# Mutations in a minibinder against a Leptospira PilZ domain protein

The target was a PilZ domain-containing protein from Leptospira, possibly one domain of a longer chain.

Target sequence: MADSKQSIFSDSYSKYGGAKQKRKDARVKLDVPCTVELVKTKTGPVTGHLSDLGTGGLAFQTTAIFYEGDHVKIQFSLNQNPLEIMGTVHRTAGKTTSVIFKPLAASEHQIVQEFIHKHYFDPKLKK

The starting design was a 64-residue minibinder that faced the target with two helices.

Starting sequence: NSPAAIAARRRHILYYRNKFRRQRNRALRRVRRRGRRTAADERELAWWLSFILYGERKLAELDQ

Predicted structure:
């Protein structure tokens, strides 16, 4: 008999957007401002904050509501490199929305990859 | 930088380099069990290798 609450599944975004954790994608937790815009509507961009990031997708937090299947354009900067990435909403839970990227161009992939490498290997302390 | 700070940084780099090496080894074992290597497998192996190589470069820089 299933429990009536779904709160036991609310941590899916902490596990890199619910994809296969630990086997396929090293995602990073972060808090980077972004803007998100539905591709097909005139509602204009909304603000949010990235909460995790990998080369195949991201999650962001916002008060605006998105639905699975929505096509979005997401703008943010990593290490002072502006990015504009297209993707499709994969799931939503609370204020968190997960997006799967349209395949990144090589230059975009490099920017994201370098950011993730630095996140794991480089200390935050100045030299 | 203090010797303790250098040692801590070295240990941190090694921790993640080894973690990603284990991830790559896991992927290789999965491919071997399946008996074939797909394009998705190639991308995954290259992804983990990129972390290993980055870590090895940082370690070499620390030891200069």
């Amino acid at each position: 008999m299933a429990d009536s609450k779904q709160s036991i599944f609310s941590d899916s975004y902490s596990k890199y957007g619910g994809a296969k954790q630990k086997r396929k994608d090293a995602r990073v937790k972060l808090d980077v401002p972004c803007t998100v815009e539905l591709v097909k509507t005139k509602t204009g961009p909304v603000t949010g904050h990235l909460s995790d990031l990998g080369t195949g997708g991201l999650a962001f937090q916002t008060t605006a509501i998105f639905y699975e299947g929505d096509h979005v354009k997401i703008q943010f900067s990593l290490n002072q490199n502006p990015l504009e990435i297209m993707g499709t909403v994969h799931r939503t839970a609370g204020k968190t929305t997960s997006v799967i990227f349209k395949p990144l161009a090589a230059s975009e992939h490099q920017i994201v990859q370098e950011f993730i490498h630095k996140h794991y290997f480089d200390p935050k302390l100045k030299k | 930088n203090s010797p303790a700070a250098i040692a801590a940084r070295r240990r941190h780099i090694l921790y993640y380099r080894n973690k990603f090496r284990r991830q790559r080894n896991r992927a290789l074992r999965r491919v071997r069990r399946r008996g074939r290597r797909t394009a998705a497998d190639e991308r995954e192996l290259a992804w983990w290798l990129s972390f290993i190589l980055y870590g090895e470069r940082k370690l070499a820089e620390l030891d200069q």

The site on the target combined a helical stretch from H109 to F121 with loop residues R23 to A26, T55, P103, D122 and P123. All structures and binding effects were computed, and none was measured. Each mutant was made from the best design so far and compared with it, and mutations always refer to the binder.

## H12M

Binder H12, in helix 1, hydrogen-bonded to the backbone of target Y120 and lay against F121. Methionine here was predicted to be very harmful. The mutant could not be placed reliably on the target, plausibly because methionine cannot replace the histidine ring's hydrogen bond.

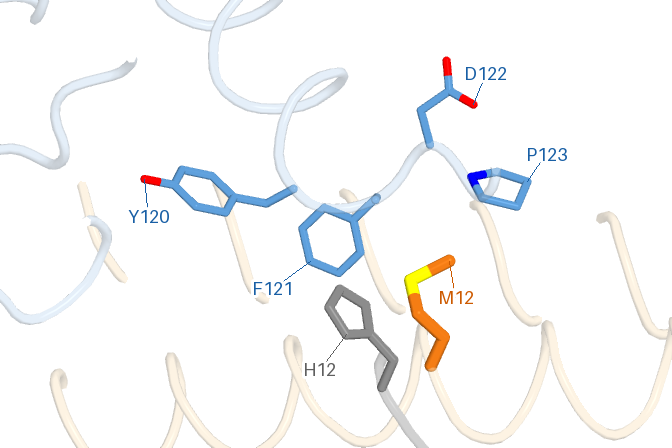
H12M near target Y120, F121, D122 and P123, with the old side chain gray, the new one orange and target residues blue. These views use one predicted model apiece and draw its polar contacts as dashes; the discussion ignores those that don't recur across predictions.

## R9N+R30E

In helix 1, R9 rested on target P123, and R30 lay near the like charge of target R23. The mutant ranked about the same and was not kept. N9 only grazed P123, and E30 found no lasting partner. The binder shifted, its F20 reaching target F9 and its W48 leaving target D25, so gains and losses may have cancelled.

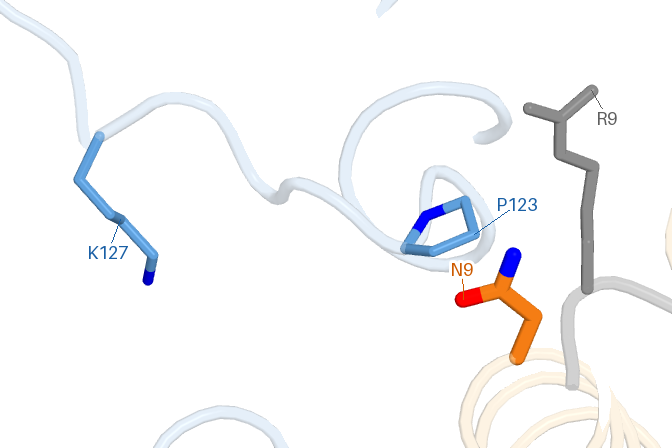
R9N with target P123 and K127.

## F20L+R30Y

Binder F20, in helix 1, nestled against target A26, Y120 and F121, while R30 sat near target R23. Predicted affinity decreased sharply, and no dependable complex emerged. Leucine may have filled the aromatic patch poorly, but R30Y could also have been responsible.

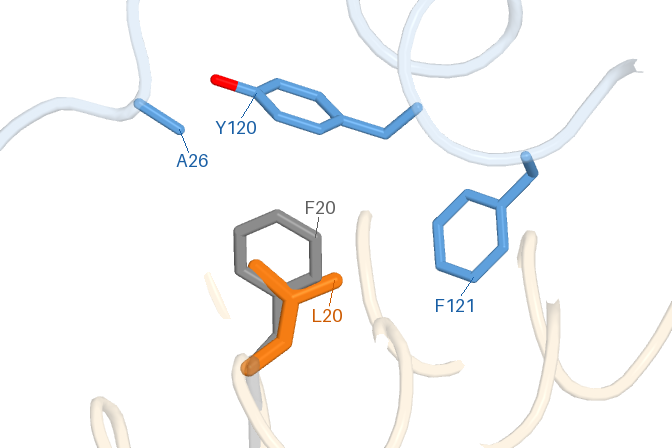
F20L overlaid on the earlier complex, with target A26, Y120 and F121.

## F20Y+K58Y

This mutant added a hydroxyl to F20, beside target A26, Y120 and F121, and replaced K58, a helix 2 residue then without a regular partner. It ranked far worse, with its placement uncertain. Burying a hydroxyl among nonpolar groups can be costly, although the mutations were not separated.

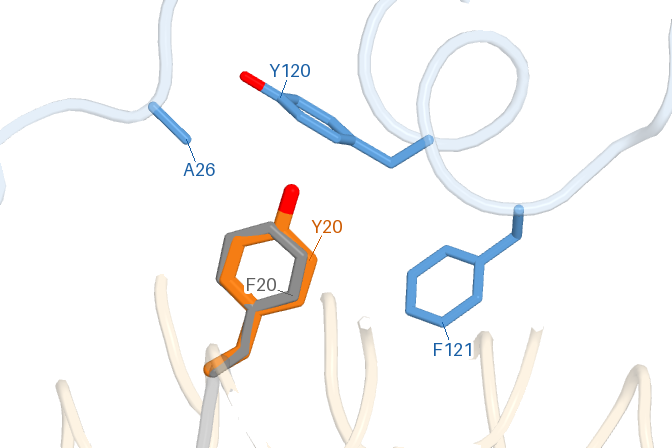
F20Y overlaid on the earlier complex, with target A26, Y120 and F121.

## Q23D

Binder Q23, in helix 1, just brushed target R23. Aspartate was predicted to be harmless but no improvement, and was not kept. It formed no lasting pair with the arginine. Binder R9 lost target P123 and binder F51 lost target A26, apparently at little cost.

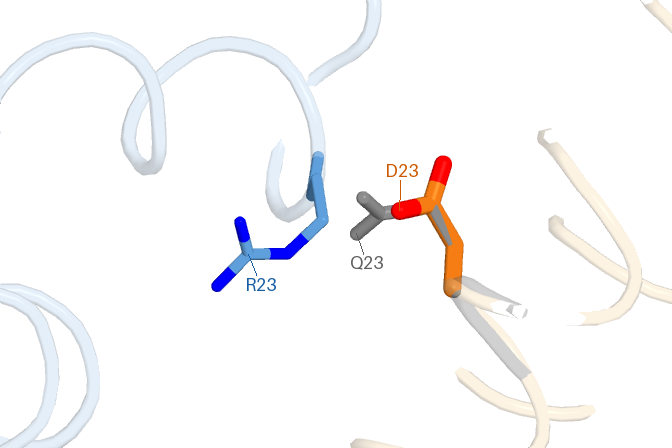
Q23D near target R23, with the old binder overlaid on the new complex.

## R30Y+G55N

Binder R30 neighboured target R23, and G55, in helix 2, lay at the edge of target F121. The mutant was expected to be a much weaker binder. No convincing arrangement was found. A side chain at 55 might have crowded F121, though R30Y had also appeared in an earlier failure.

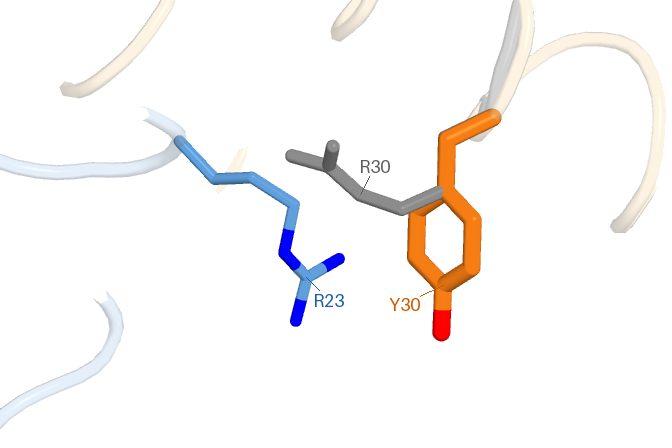
R30Y overlaid on the earlier complex, with target R23.

## W47N

Binder W47, in helix 2, pressed against target T55, Q113 and I116. With asparagine, predicted affinity increased, and the mutant became the best design so far.

N47 made only light contact with target D25, A26, T55 and Q113. The binder settled differently, with its S50 gaining a hydrogen bond to target Q113 and its F51 leaving target Y120. A small polar residue probably suited this partly polar spot and let helix 2 seat better.

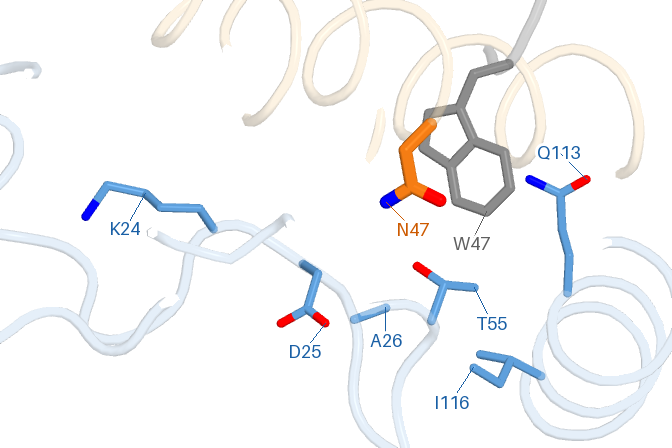
W47N with target K24, D25, A26, T55, Q113 and I116.

## R17I+F51V

In helix 1, R17 skimmed target F121, and in helix 2, F51 contacted target A26, I116, H117 and F121. The pair was predicted to be helpful, and both were carried forward with W47N.

I17 packed against target F121, while V51 kept H117 and F121. As the binder moved, its K58 also reached F121, but its H12 left that ring and its R9 lost a salt bridge to target D122. A nonpolar neighbour for F121 and less bulk at 51 could each have contributed.

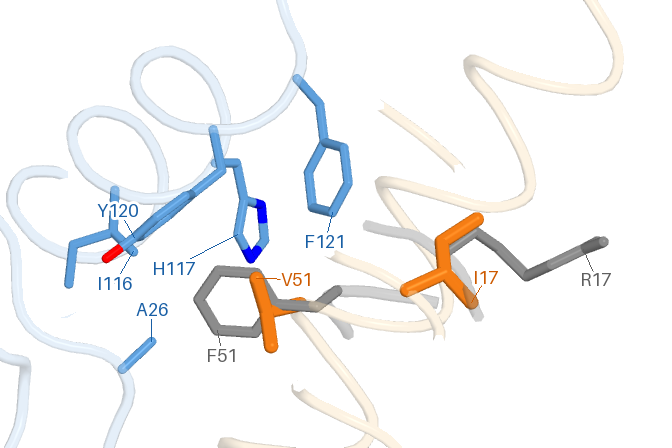
R17I and F51V with target A26, I116, H117, Y120 and F121.

## R43L+G55L

In helix 2, R43 made glancing contact with target P103, as G55 did with target F121. The double leucine mutant ranked far worse and had no reliable docked structure. Leucine at 55 may have taken space that F121 needed, though R43L was not tested alone.

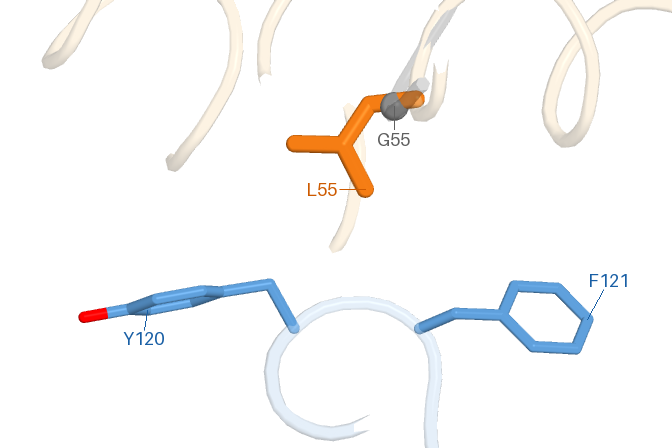
G55L with target Y120 and F121.

## K58Y

By now, binder K58 lay along target F121 and formed a salt bridge with D122. Predicted affinity decreased steeply with tyrosine. Y58 still touched F121 but lacked the charge, and hydrogen bonds from binder S50 to target H117 and binder Y54 to target D122 disappeared. The lysine probably helped anchor this end of helix 2.

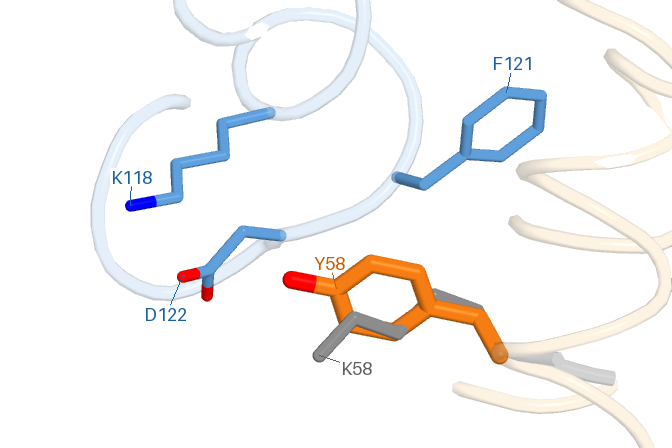
K58Y with target K118, F121 and D122.

## R34K+V51L

Binder R34, in helix 1, had no regular target partner, while V51 touched target H117 and F121. This mutant was expected to be a stronger binder and became the best design so far, keeping both mutations.

K34 stayed clear of the target, and L51 packed against H117 without F121. These contacts did not explain the gain. Leucine favors helices more than valine does, which may have helped, but neither mutation was isolated.

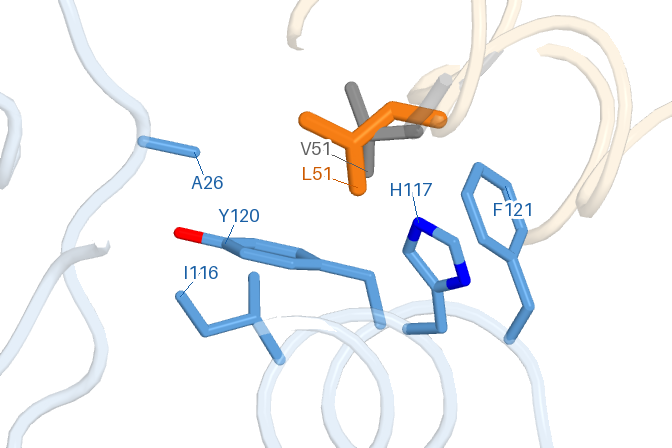
V51L with target A26, I116, H117, Y120 and F121.

## F20Y+Y54F

Binder F20 still met target A26, Y120 and F121. Y54, in helix 2, lay against target H117, F121 and D122 and hydrogen-bonded to D122. Together the mutations were predicted to be very harmful, leaving the binding mode unresolved. One added a hydroxyl in a nonpolar patch and the other removed a bonding hydroxyl, so either could have been costly.

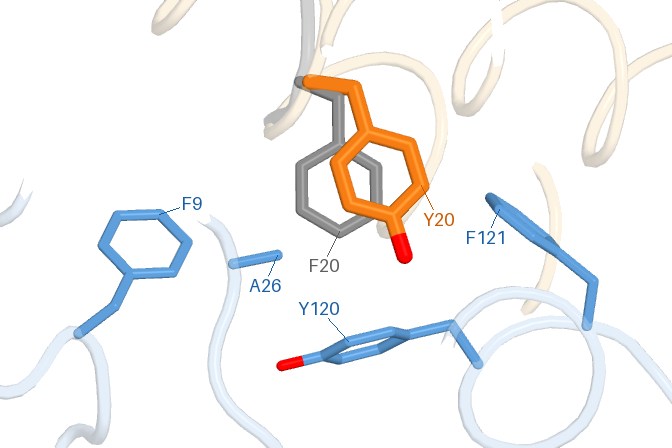
F20Y overlaid on the earlier complex, with target F9, A26, Y120 and F121.

## R43E

Binder R43 now rested against target P103. Reversing its charge left predicted affinity essentially unchanged, and arginine was retained. E43 gave up P103 and only brushed target H109, suggesting that this peripheral contact mattered little.

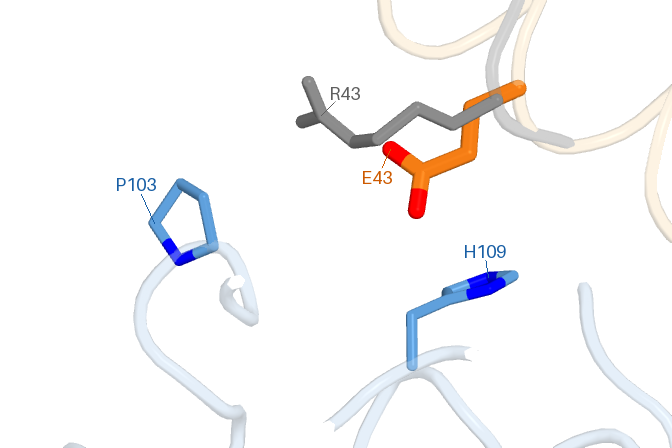
R43E with target P103 and H109.

## I17Y+N47W

Binder I17 leaned on target F121, and N47 now hydrogen-bonded to target T55 and H109. The mutant ranked far worse, and no trustworthy complex was obtained. Restoring tryptophan presumably undid the benefit of asparagine, and tyrosine at 17 may have added crowding.

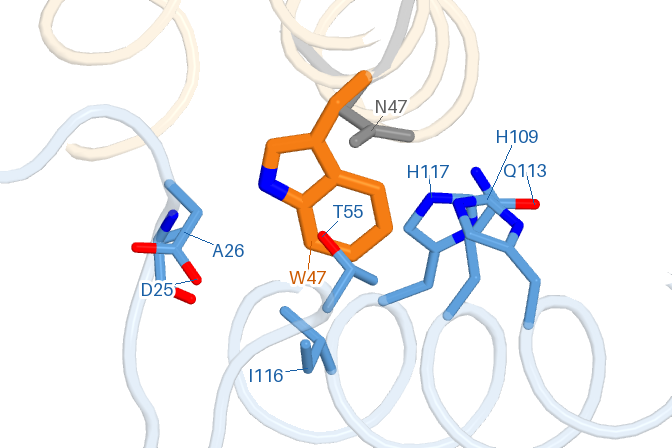
N47W overlaid on the earlier complex, with target residues including A26, T55, H109 and Q113.

## E44S+G55N

In helix 2, E44 lay against target K24, and G55 bordered target F121. A large decrease in predicted affinity followed, with no well-defined placement. Crowding at 55 was again plausible, but serine also removed an acidic group beside the target's lysine.

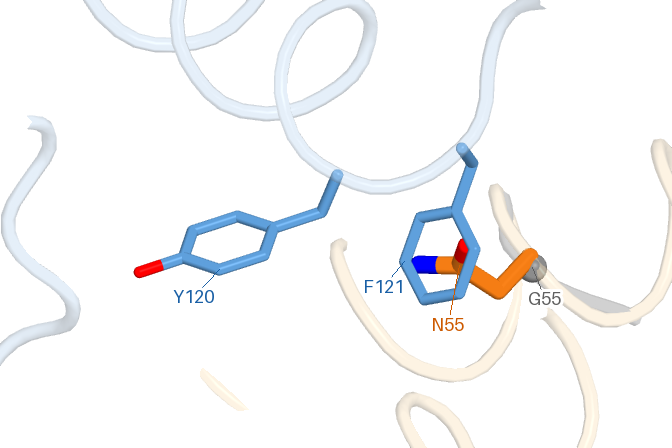
G55N overlaid on the earlier complex, with target Y120 and F121.

## N47Y

Binder N47, with its hydrogen bonds to target T55 and H109, was changed alone. The tyrosine mutant was expected to be a far weaker binder. Y47 packed against target D25 and A26 and bonded to the A26 backbone, but the original bonds were gone and binder R43 left target P103. As with tryptophan, a large ring seemed to suit this spot less than a compact amide.

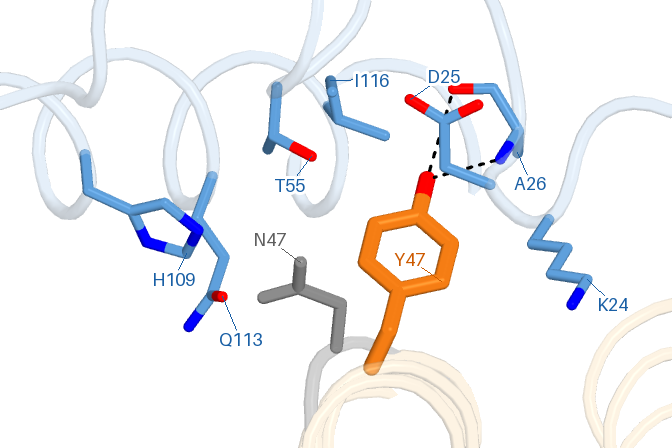
N47Y with target K24, D25, A26, T55, H109, Q113 and I116.

## Y16W+Y54D

Binder Y16, in helix 1, covered target Y120 and F121, while Y54 touched target H117 and F121 and bonded to D122. This combination was predicted to be strongly harmful.

W16 kept the same partners. D54 stayed against target H117 and F121 and bonded to H117, but lost D122, and binder I17 came off F121. An acid is a poor partner for D122, although the larger ring at 16 could share the blame.

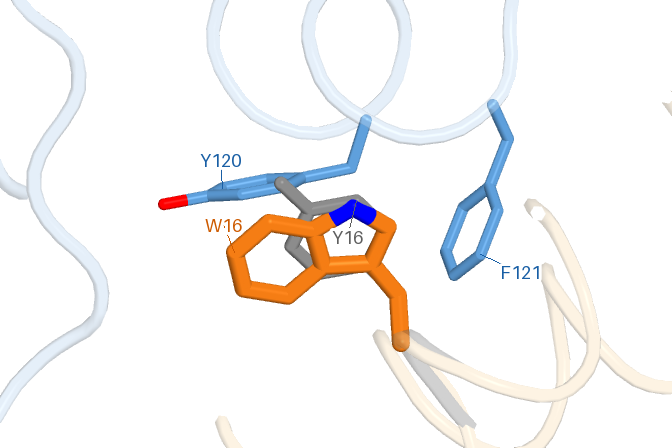
Y16W near target Y120 and F121, with the old binder overlaid on the new complex.

## R30K+Y54M

Binder R30 now lay near the like charge of target K24, and Y54 spanned target H117, F121 and D122. The mutant ranked far worse. K30 had no lasting contact, and M54 kept H117 and F121 without bonding to D122. The binder shifted, and its I17 left target F121. Like phenylalanine and aspartate, methionine lacked the hydroxyl that reached D122, a likely but unisolated cause.

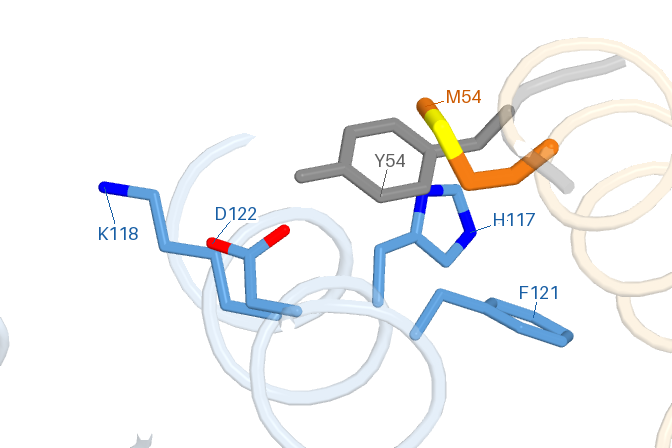
Y54M with target H117, K118, F121 and D122.

## R43Y+G55E

Binder R43 touched target P103, and G55 sat just beside target F121. Predicted affinity decreased greatly, and the binder's position could not be established. Since position 43 had tolerated glutamate, and every mutant with a side chain at 55 had failed, G55E was the likelier cause.

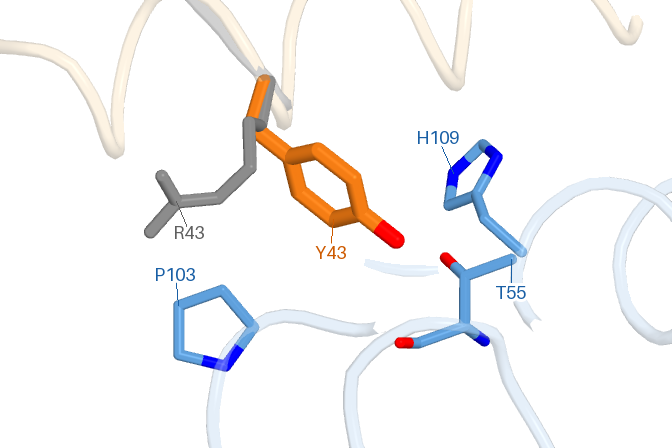
R43Y overlaid on the earlier complex, with target T55, P103 and H109.

## The final design

The best design overall carried R17I+R34K+W47N+F51L. It ranked far better than the start, and its interface was predicted with confidence.

Final sequence: NSPAAIAARRRHILYYINKFRRQRNRALRRVRRKGRRTAADERELANWLSLILYGERKLAELDQ

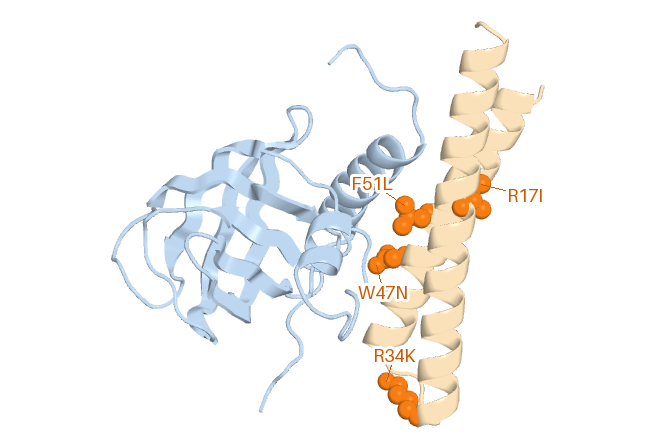
The final complex, with the target pale blue, the binder pale orange and side chains that differ from the start as orange spheres.

## What this target wants from a binder

The predictions favored nonpolar packing around target F121, supplied by binder I13, Y16, I17, F20, Y54 and K58, with Y16 and F20 also covering target Y120. Alongside, binder L51 met target H117, and binder W48 lay on the target's K24 to A26 loop. I13 and W48 were never mutated.

Around this core they favored specific polar side chains: histidine at 12 for the backbone of target Y120, asparagine at 47 for target T55 and H109, and lysine at 58 for target D122. Single mutations supported each of these. Binder Y54 also bonded to target D122, and the untested S50 to target Q113 and H117. Binder positions 23 and 43 each accepted an acid with little effect.

The predictions argued against large aromatics at 47, methionine at 12 and trading the charge at 58 for tyrosine. They also favored keeping F20, Y54 and G55, although those were only changed together with other residues. Extra bulk was no sure gain, since the best design had smaller side chains at both 47 and 51 than the start.